Target, phage portal protein: MANKDRDVKLTLEALIAKKADKEAARNRSEDMYIESLDGSITVTAPNRSIFYKAVDMAEDTLESQVYSNMFLVYNAVSLFRNQELLEAYEVVDNVEIVDRLLTVAEIKEVANKVMVLGGFSKPEEVQEEIKN

Starting binder: SKPLVEEWQKKINEFLAAKAKLKREMAKAGVDPEKLGSADDRFNEIMKNPYLAKLKYEAILAFGKTASAAAFVLEDLQQ

Co-folded model of the target and the binder:
């Protein structure tokens, strides 16, 4: 890729032309292999308000923190929001489908992916601080 | 284990501080989360103020780190 001259001023036309790229960046998706399911799921960055809602519901208990991760995952994985699936598992709170399908470690890994797709730094930095 | 619990405690304190700061600064700016209707309405009001938007971003970052640390603790307890 050629390096662009940083003195080139953006035009209105250039910004308008970037709309599709900017919209694609907001709707980022990646496939993830899930060991306990022996298959891959598609994880898509949710609406940015979903991250606010996760912050709002998270409290000072381990349970609330994991539930907020489950909420992020639920909103990021359309397969988990399928009504036939939810009915088959007989969930009362739909977010709990995440705990029924994934292990705690897998919920963490998918939620970390959701954060990255949403434009935040990787929470794995916590692992490196703990190891020593 | 104790190191994992200590790391989670550190992160939860940082998260709670970031959340409390956002709440205080929202109140100073006249954005009252209990008076606004939907969560989307509250999000939109925060994004109109660049400083509140920055504090919201920081709270989301702190949440991600805290929730990751919580999952490590729970994973360890299951073993």
């Amino acid at each position: 890729m050629a390096n662009k001259d940083r003195d080139v001023k953006l035009t209105l036309e250039a910004l308008i032309a970037k709309k599709a790229d900017k919209e694609a960046a907001r709707n980022r998706s990646e496939d993830m292999y899930i060991e306990s399911l022996d298959g891959s799921i598609t994880v898509t960055a949710p609406n940015r308000s979903i991250f606010y809602k996760a912050v709002d519901m998270a409290e000072d208990t381990l349970e609330s923190q994991v539930y907020s991760n489950m909420f992020l995952v639920y909103n990021a994985v359309s397969l988990f929001r399928n009504q036939e699936l939810l009915e088959a598992y007989e969930v009362v709170d739909n977010v709990e489908i995440v705990d029924r399908l994934l292990t705690v470690a897998e919920i963490k890994e998918v939620a970390n992916k959701v954060m990255v797709l949403g434009g935040f730094s990787k929470p794995e930095e916590v692992q490196e601080e703990i190891k020593n | 284990s104790k190191p994992l619990v200590e790391e989670w405690q550190k992160k939860i304190n940082e998260f709670l501080a970031a959340k409390a700061k956002l709440k205080r600064e929202m109140a100073k700016a006249g954005v009252d989360p209990e008076k606004l209707g939907s969560a989307d309405d509250r999000f939109n009001e925060i994004m109109k103020n660049p400083y509140l938007a920055k504090l919201k971003y920081e709270a989301i970052l702190a949440f991600g780190k805290t929730a990751s640390a919580a999952a490590f603790v729970l994973e360890d307890l299951q073993q």

All structures and outcomes here are predictions, and none is measured.

## Candidate 1: A70V

A70V vs. the starting design in predicted binding: a large advantage to the starting design, which stays. Binder A70, in helix 3, rests against target Q65. The valine variant cannot be placed reliably on the target, so its contacts are unknown, but a branched side chain may be too bulky here.

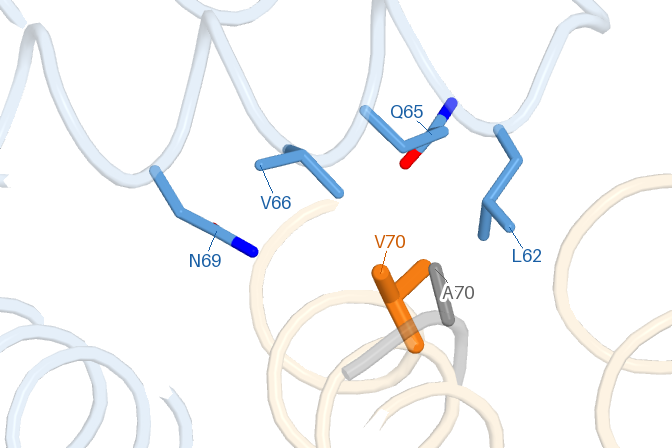
A70V beside target L62, Q65, V66 and N69, with the old side chain gray, the new one orange and target residues blue. In every panel, a dashed line is a polar contact in that particular model; the discussion ignores those that don't recur across predictions.

## Candidate 2: K56L

Following K56L, the binder is predicted to hold the target far more tightly, and the mutation is kept. Both residues at this helix 3 position lie against target Y52. Leucine probably suits the aromatic ring better, covering it without partly burying a charge. The gain comes despite a lost hydrogen bond from the backbone of binder A67 to target Q65.

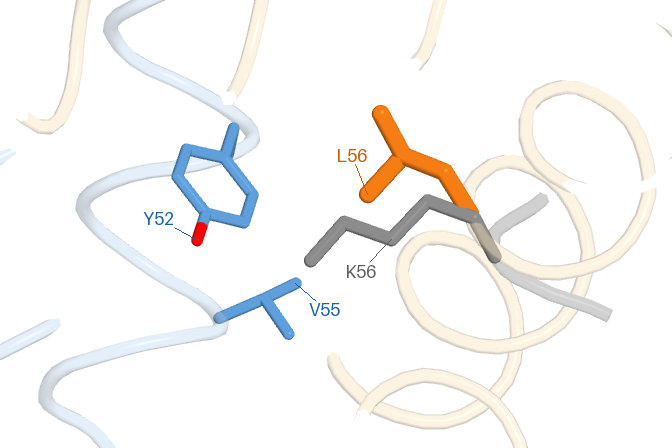
K56L with target Y52 and V55.

## Candidate 3: K65R

The call for K65R: predicted binding is about flat, so lysine stays. In helix 3, binder K65 grazes target E124, whereas arginine leans on target P123. Both are positive, and neither forms a salt bridge here.

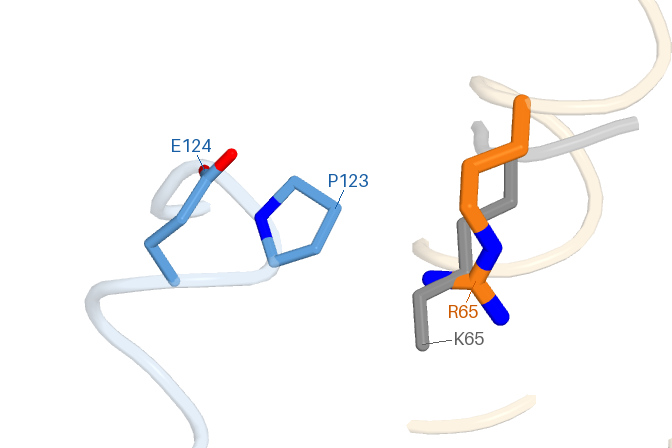
K65R with target P123 and E124.

## Candidate 4: M47K+Y51W

If we introduce M47K+Y51W, we expect steady binding, and neither mutation is kept. Binder positions 47 (helix 2) and 51 (helix 3) make no lasting target contact before or after. Elsewhere, binder E75 gains a hydrogen bond to the backbone of target A105, while binder L74 loses target L62.

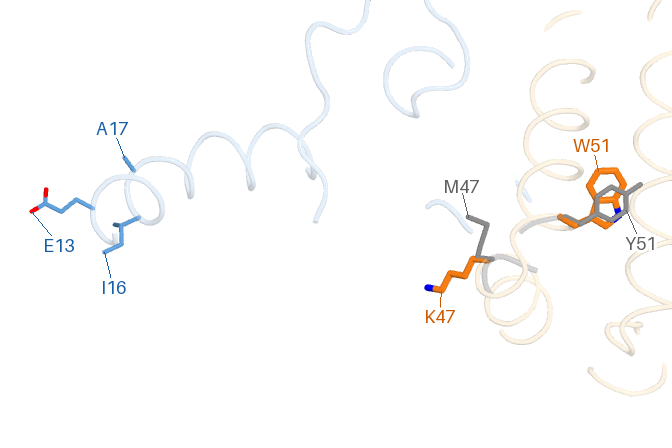
M47K+Y51W with target E13, I16 and A17.

## Candidate 5: L16G

The L16G variant is predicted to bind on par with the best design so far, which keeps its leucine. Binder L16, in helix 1, touches target D60, and glycine gives this up. A nonpolar contact with an acidic loop residue seems to be worth little here.

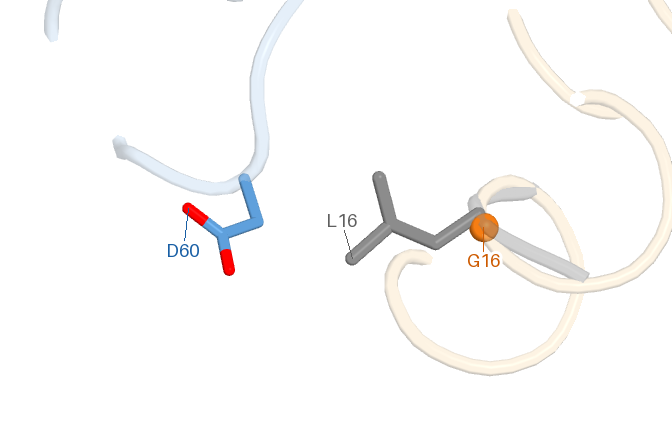
L16G with target D60.

## Candidate 6: F72Q

F72Q vs. the best design so far in modelled binding: roughly a tie, so F72 stays. This helix 3 ring contacts target K108, V126 and Q127, while glutamine only brushes K108. The ring's packing therefore appears dispensable.

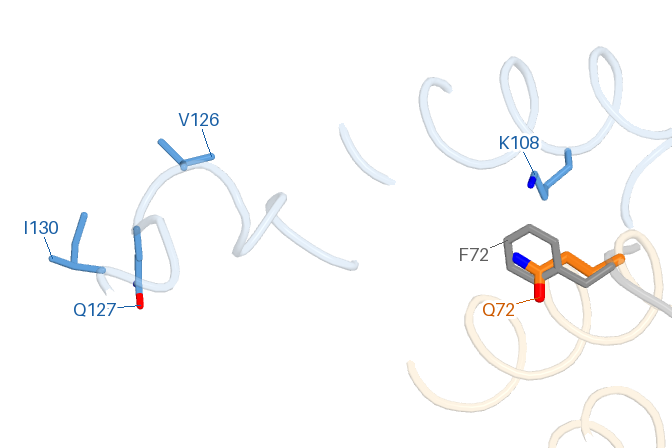
F72Q with target K108, V126, Q127 and I130.

## Candidate 7: W8F

Following W8F, predicted binding is tighter, and the mutation joins K56L. In helix 1, tryptophan lies across target D60, T61 and L62. Phenylalanine keeps L62 and trades the other two for target Q65. The smaller, wholly nonpolar ring may sit more neatly against this target helix.

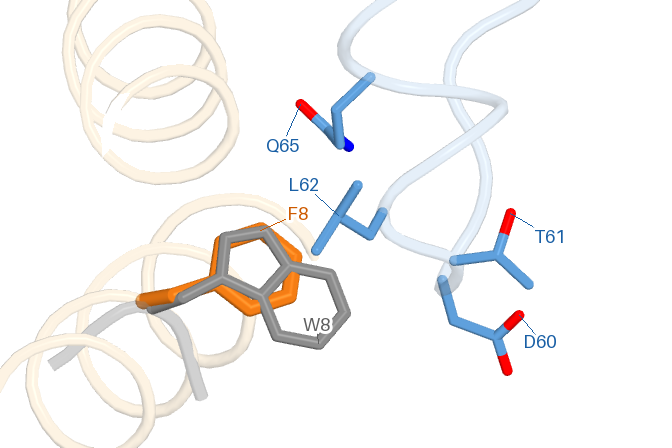
W8F with target D60, T61, L62 and Q65.

## Candidate 8: M26H

For M26H, the prediction is essentially flat binding, and methionine remains. Binder M26, in helix 1, only skims target Y52, and histidine finds no stable partner. A hydrogen bond from binder D40 to target S49 also disappears without evident cost.

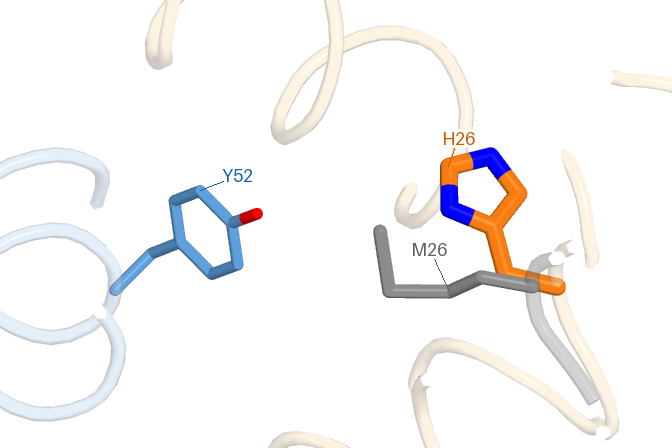
M26H with target Y52.

## Candidate 9: F63I

If we introduce F63I, the modelled result is looser binding, so F63 stays. From helix 3, its ring reaches target A54, V55, A58, S68 and L72, whereas isoleucine reaches only A58. The shorter, branched side chain probably underfills this largely hydrophobic pocket. Other contacts shift too: target V55, for example, loses binder I60 and gains binder A59.

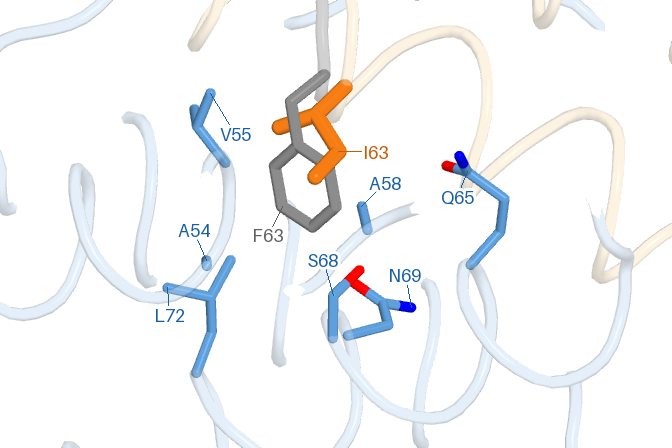
F63I with target A54, V55, A58, S68 and L72.

## Candidate 10: A67S

The A67S variant is expected to match the best design so far and is not adopted. In helix 3, alanine touches target N69. Serine hydrogen bonds to N69 and contacts target Q65, adding a hydrogen bond from its own backbone. These bonds may only repay the cost of taking polar groups out of water.

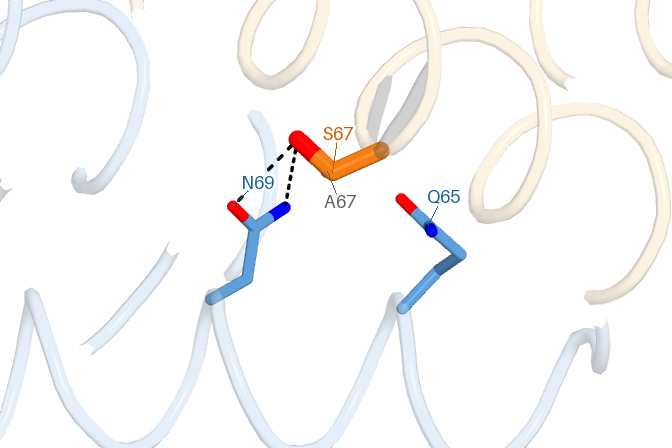
A67S with target Q65 and N69.

## Candidate 11: A39Y

A39Y vs. the best design so far in computed binding: about even, so alanine stays. Binder A39, in helix 2, meets target Y52 and K53. Tyrosine keeps both and adds packing and a hydrogen bond with target D56. However, binder D40 loses its salt bridge to target K53, and binder R42 loses its polar bonds to target Y52 and D56. The gains and losses plausibly cancel.

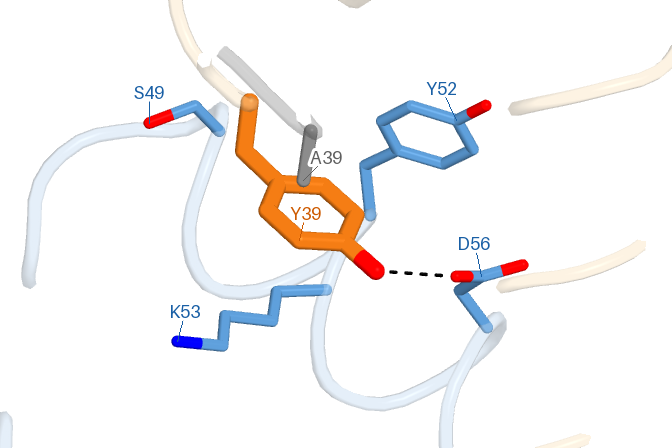
A39Y with target S49, Y52, K53 and D56.

## Candidate 12: F43Y

Following F43Y, the binder is predicted to hold about as tightly as before, and F43 is retained. Either ring in helix 2 lies against target R48, S49 and Y52, and the added hydroxyl finds no hydrogen bond on the target.

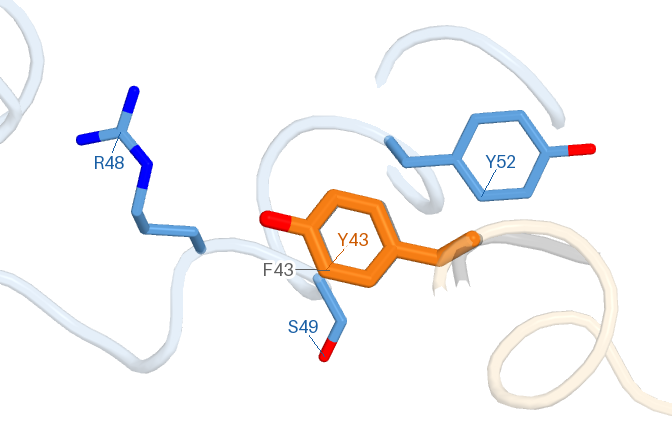
F43Y with target R48, S49 and Y52.

## Candidate 13: F8H

The call for F8H: predicted binding is down, so F8 stays. Histidine loses the helix 1 contacts with target L62 and Q65 and makes no stable replacement. New polar links elsewhere, including a salt bridge from binder K19 to target E59, do not make up the difference. Taken with W8F, this suggests a preference for a mid-sized nonpolar ring.

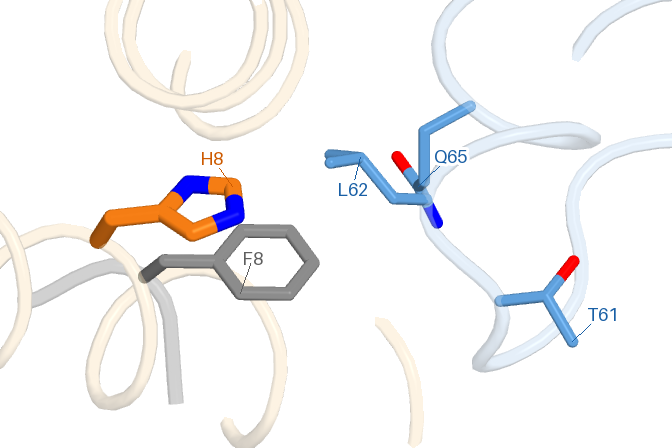
F8H with target T61, L62 and Q65.

## Candidate 14: L74Q

If we introduce L74Q, we expect looser binding, and leucine is kept. Binder L74, in helix 3, covers target L62 and V66, but glutamine holds only L62. A polar amide is probably a poor match for this hydrophobic patch. Among other shifts, binder F8 loses its contact with target Q65.

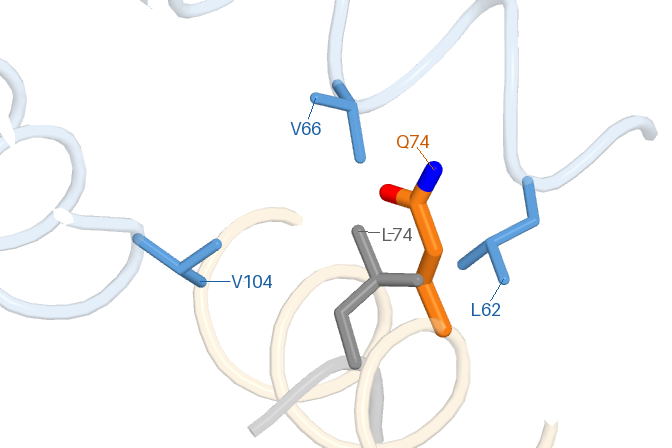
L74Q with target L62, V66 and V104.

## Candidate 15: I12L+Y57D

The I12L+Y57D variant is predicted to bind more strongly than the best design so far, and both mutations are carried forward. In helix 1, L12 keeps isoleucine's contact with target D60 and adds target Q65. In helix 3, D57 touches target F120, as tyrosine does, and also forms a salt bridge with target R48. Better packing, charge pairing or both could explain the gain, since neither mutation is tested alone.

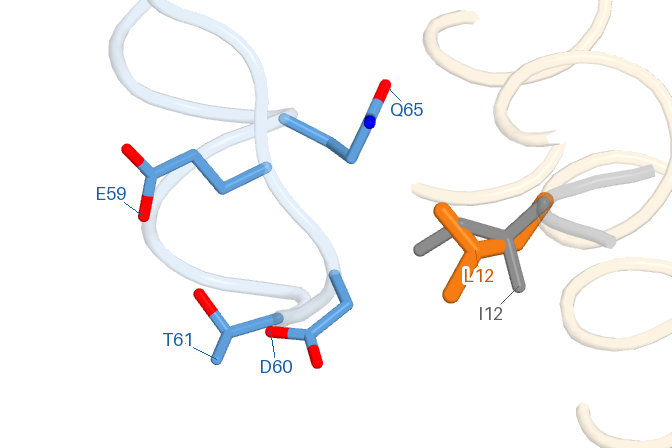
I12L with target E59, D60, T61 and Q65.

## Candidate 16: R42T+L61V

R42T+L61V vs. the best design so far in predicted binding: effectively a tie, and neither is kept. In helix 2, threonine still touches target Y52 but lacks arginine's hydrogen bond to it and salt bridge to target D56. In helix 3, L61 grazes target M115, F120 and S121, while valine settles against F120. The two effects may be small or may offset each other.

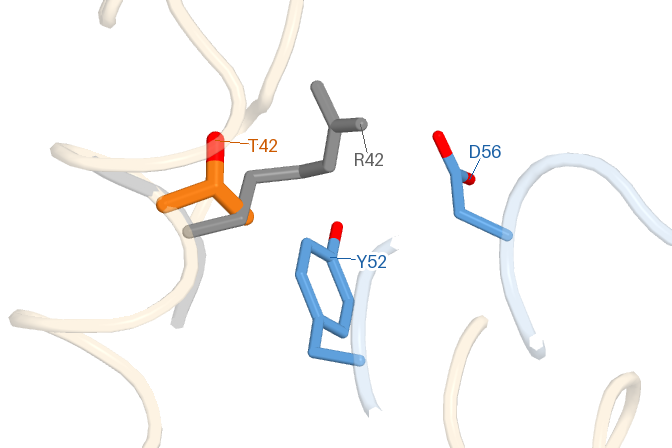
R42T with target Y52 and D56.

## Candidate 17: K19D

Following K19D, modelled binding is about as tight as before, so lysine stays. Binder K19, in helix 1, hydrogen bonds to the backbone of target V55, D56 and A58, whereas aspartate only just reaches V55. The contacts do not explain why this loss is tolerated.

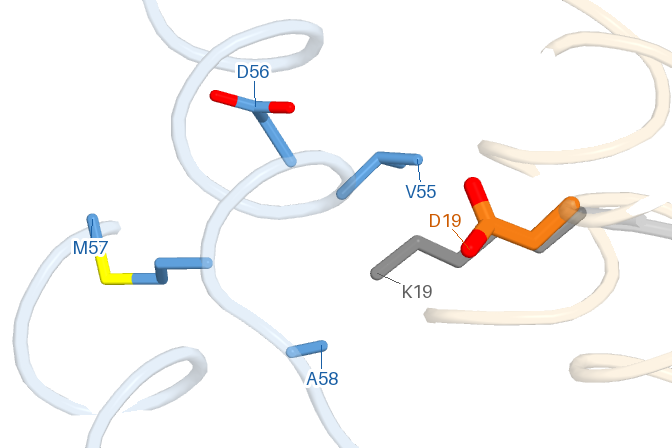
K19D with target V55, D56, M57 and A58.

## Candidate 18: D40E+R42T

For D40E+R42T, the computed call is roughly flat binding, and this helix 2 pair is set aside. Binder position 40 trades a salt bridge with target K53 for a hydrogen bond to target S49. Threonine again keeps contact with target Y52 while dropping arginine's polar bonds. Two ties involving R42T suggest those bonds are not essential.

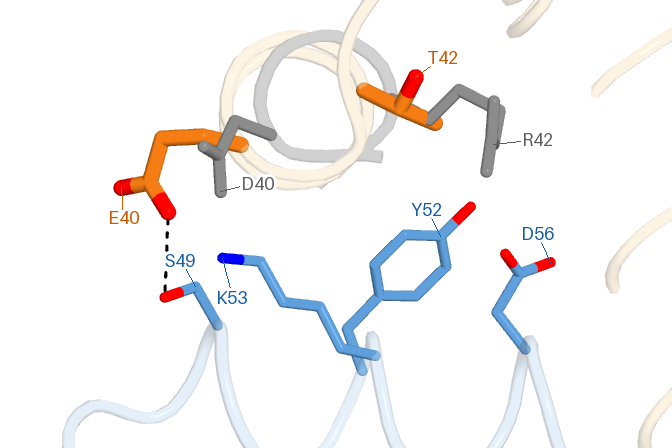
D40E+R42T with target S49, Y52, K53 and D56.

## Candidate 19: K10Y

The K10Y variant is expected to bind on par with the best design so far and is not kept. Neither residue at this helix 1 position contacts the target consistently, which likely explains the tie.

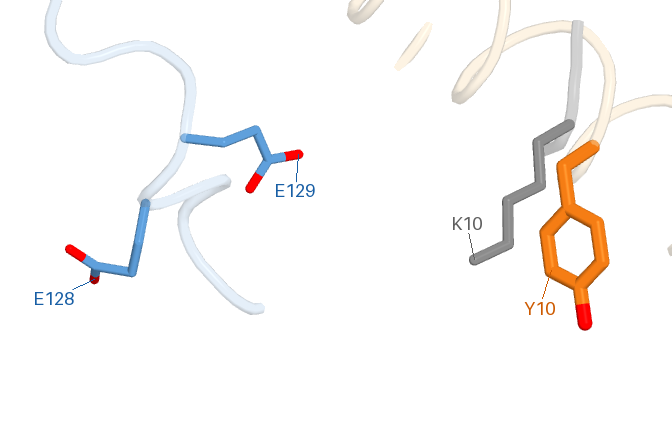
K10Y with target E128 and E129.

## The best design and what the target wants

The best design overall carries W8F+I12L+K56L+Y57D and is predicted to bind far better than the starting design.

Final binder: SKPLVEEFQKKLNEFLAAKAKLKREMAKAGVDPEKLGSADDRFNEIMKNPYLAKLLDEAILAFGKTASAAAFVLEDLQQ

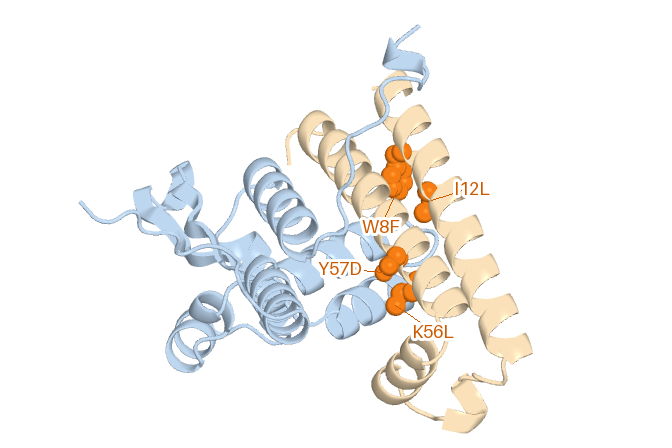
The final complex, with the target pale blue, the binder pale orange and the side chains changed by W8F+I12L+K56L+Y57D as orange spheres.

The predictions favor well-fitted nonpolar side chains on binder helices 1 and 3. Leucine at 56, against target Y52, gives the largest gain. Phenylalanine is favored at 8, against target L62 and Q65, and at 63, in the pocket by target A54, A58 and S68. Leucine suits 74, by target V66 and V104. Binder L12 and D57 are favored as a pair, with the aspartate facing target R48.

The predictions argue against valine in place of the small alanine at binder position 70, lysine at 56, isoleucine at 63, histidine at 8 and glutamine at 74. The substitutions tried in helix 2 and at positions with little target contact leave predicted binding about level, and an extra hydrogen bond is no guarantee of a gain.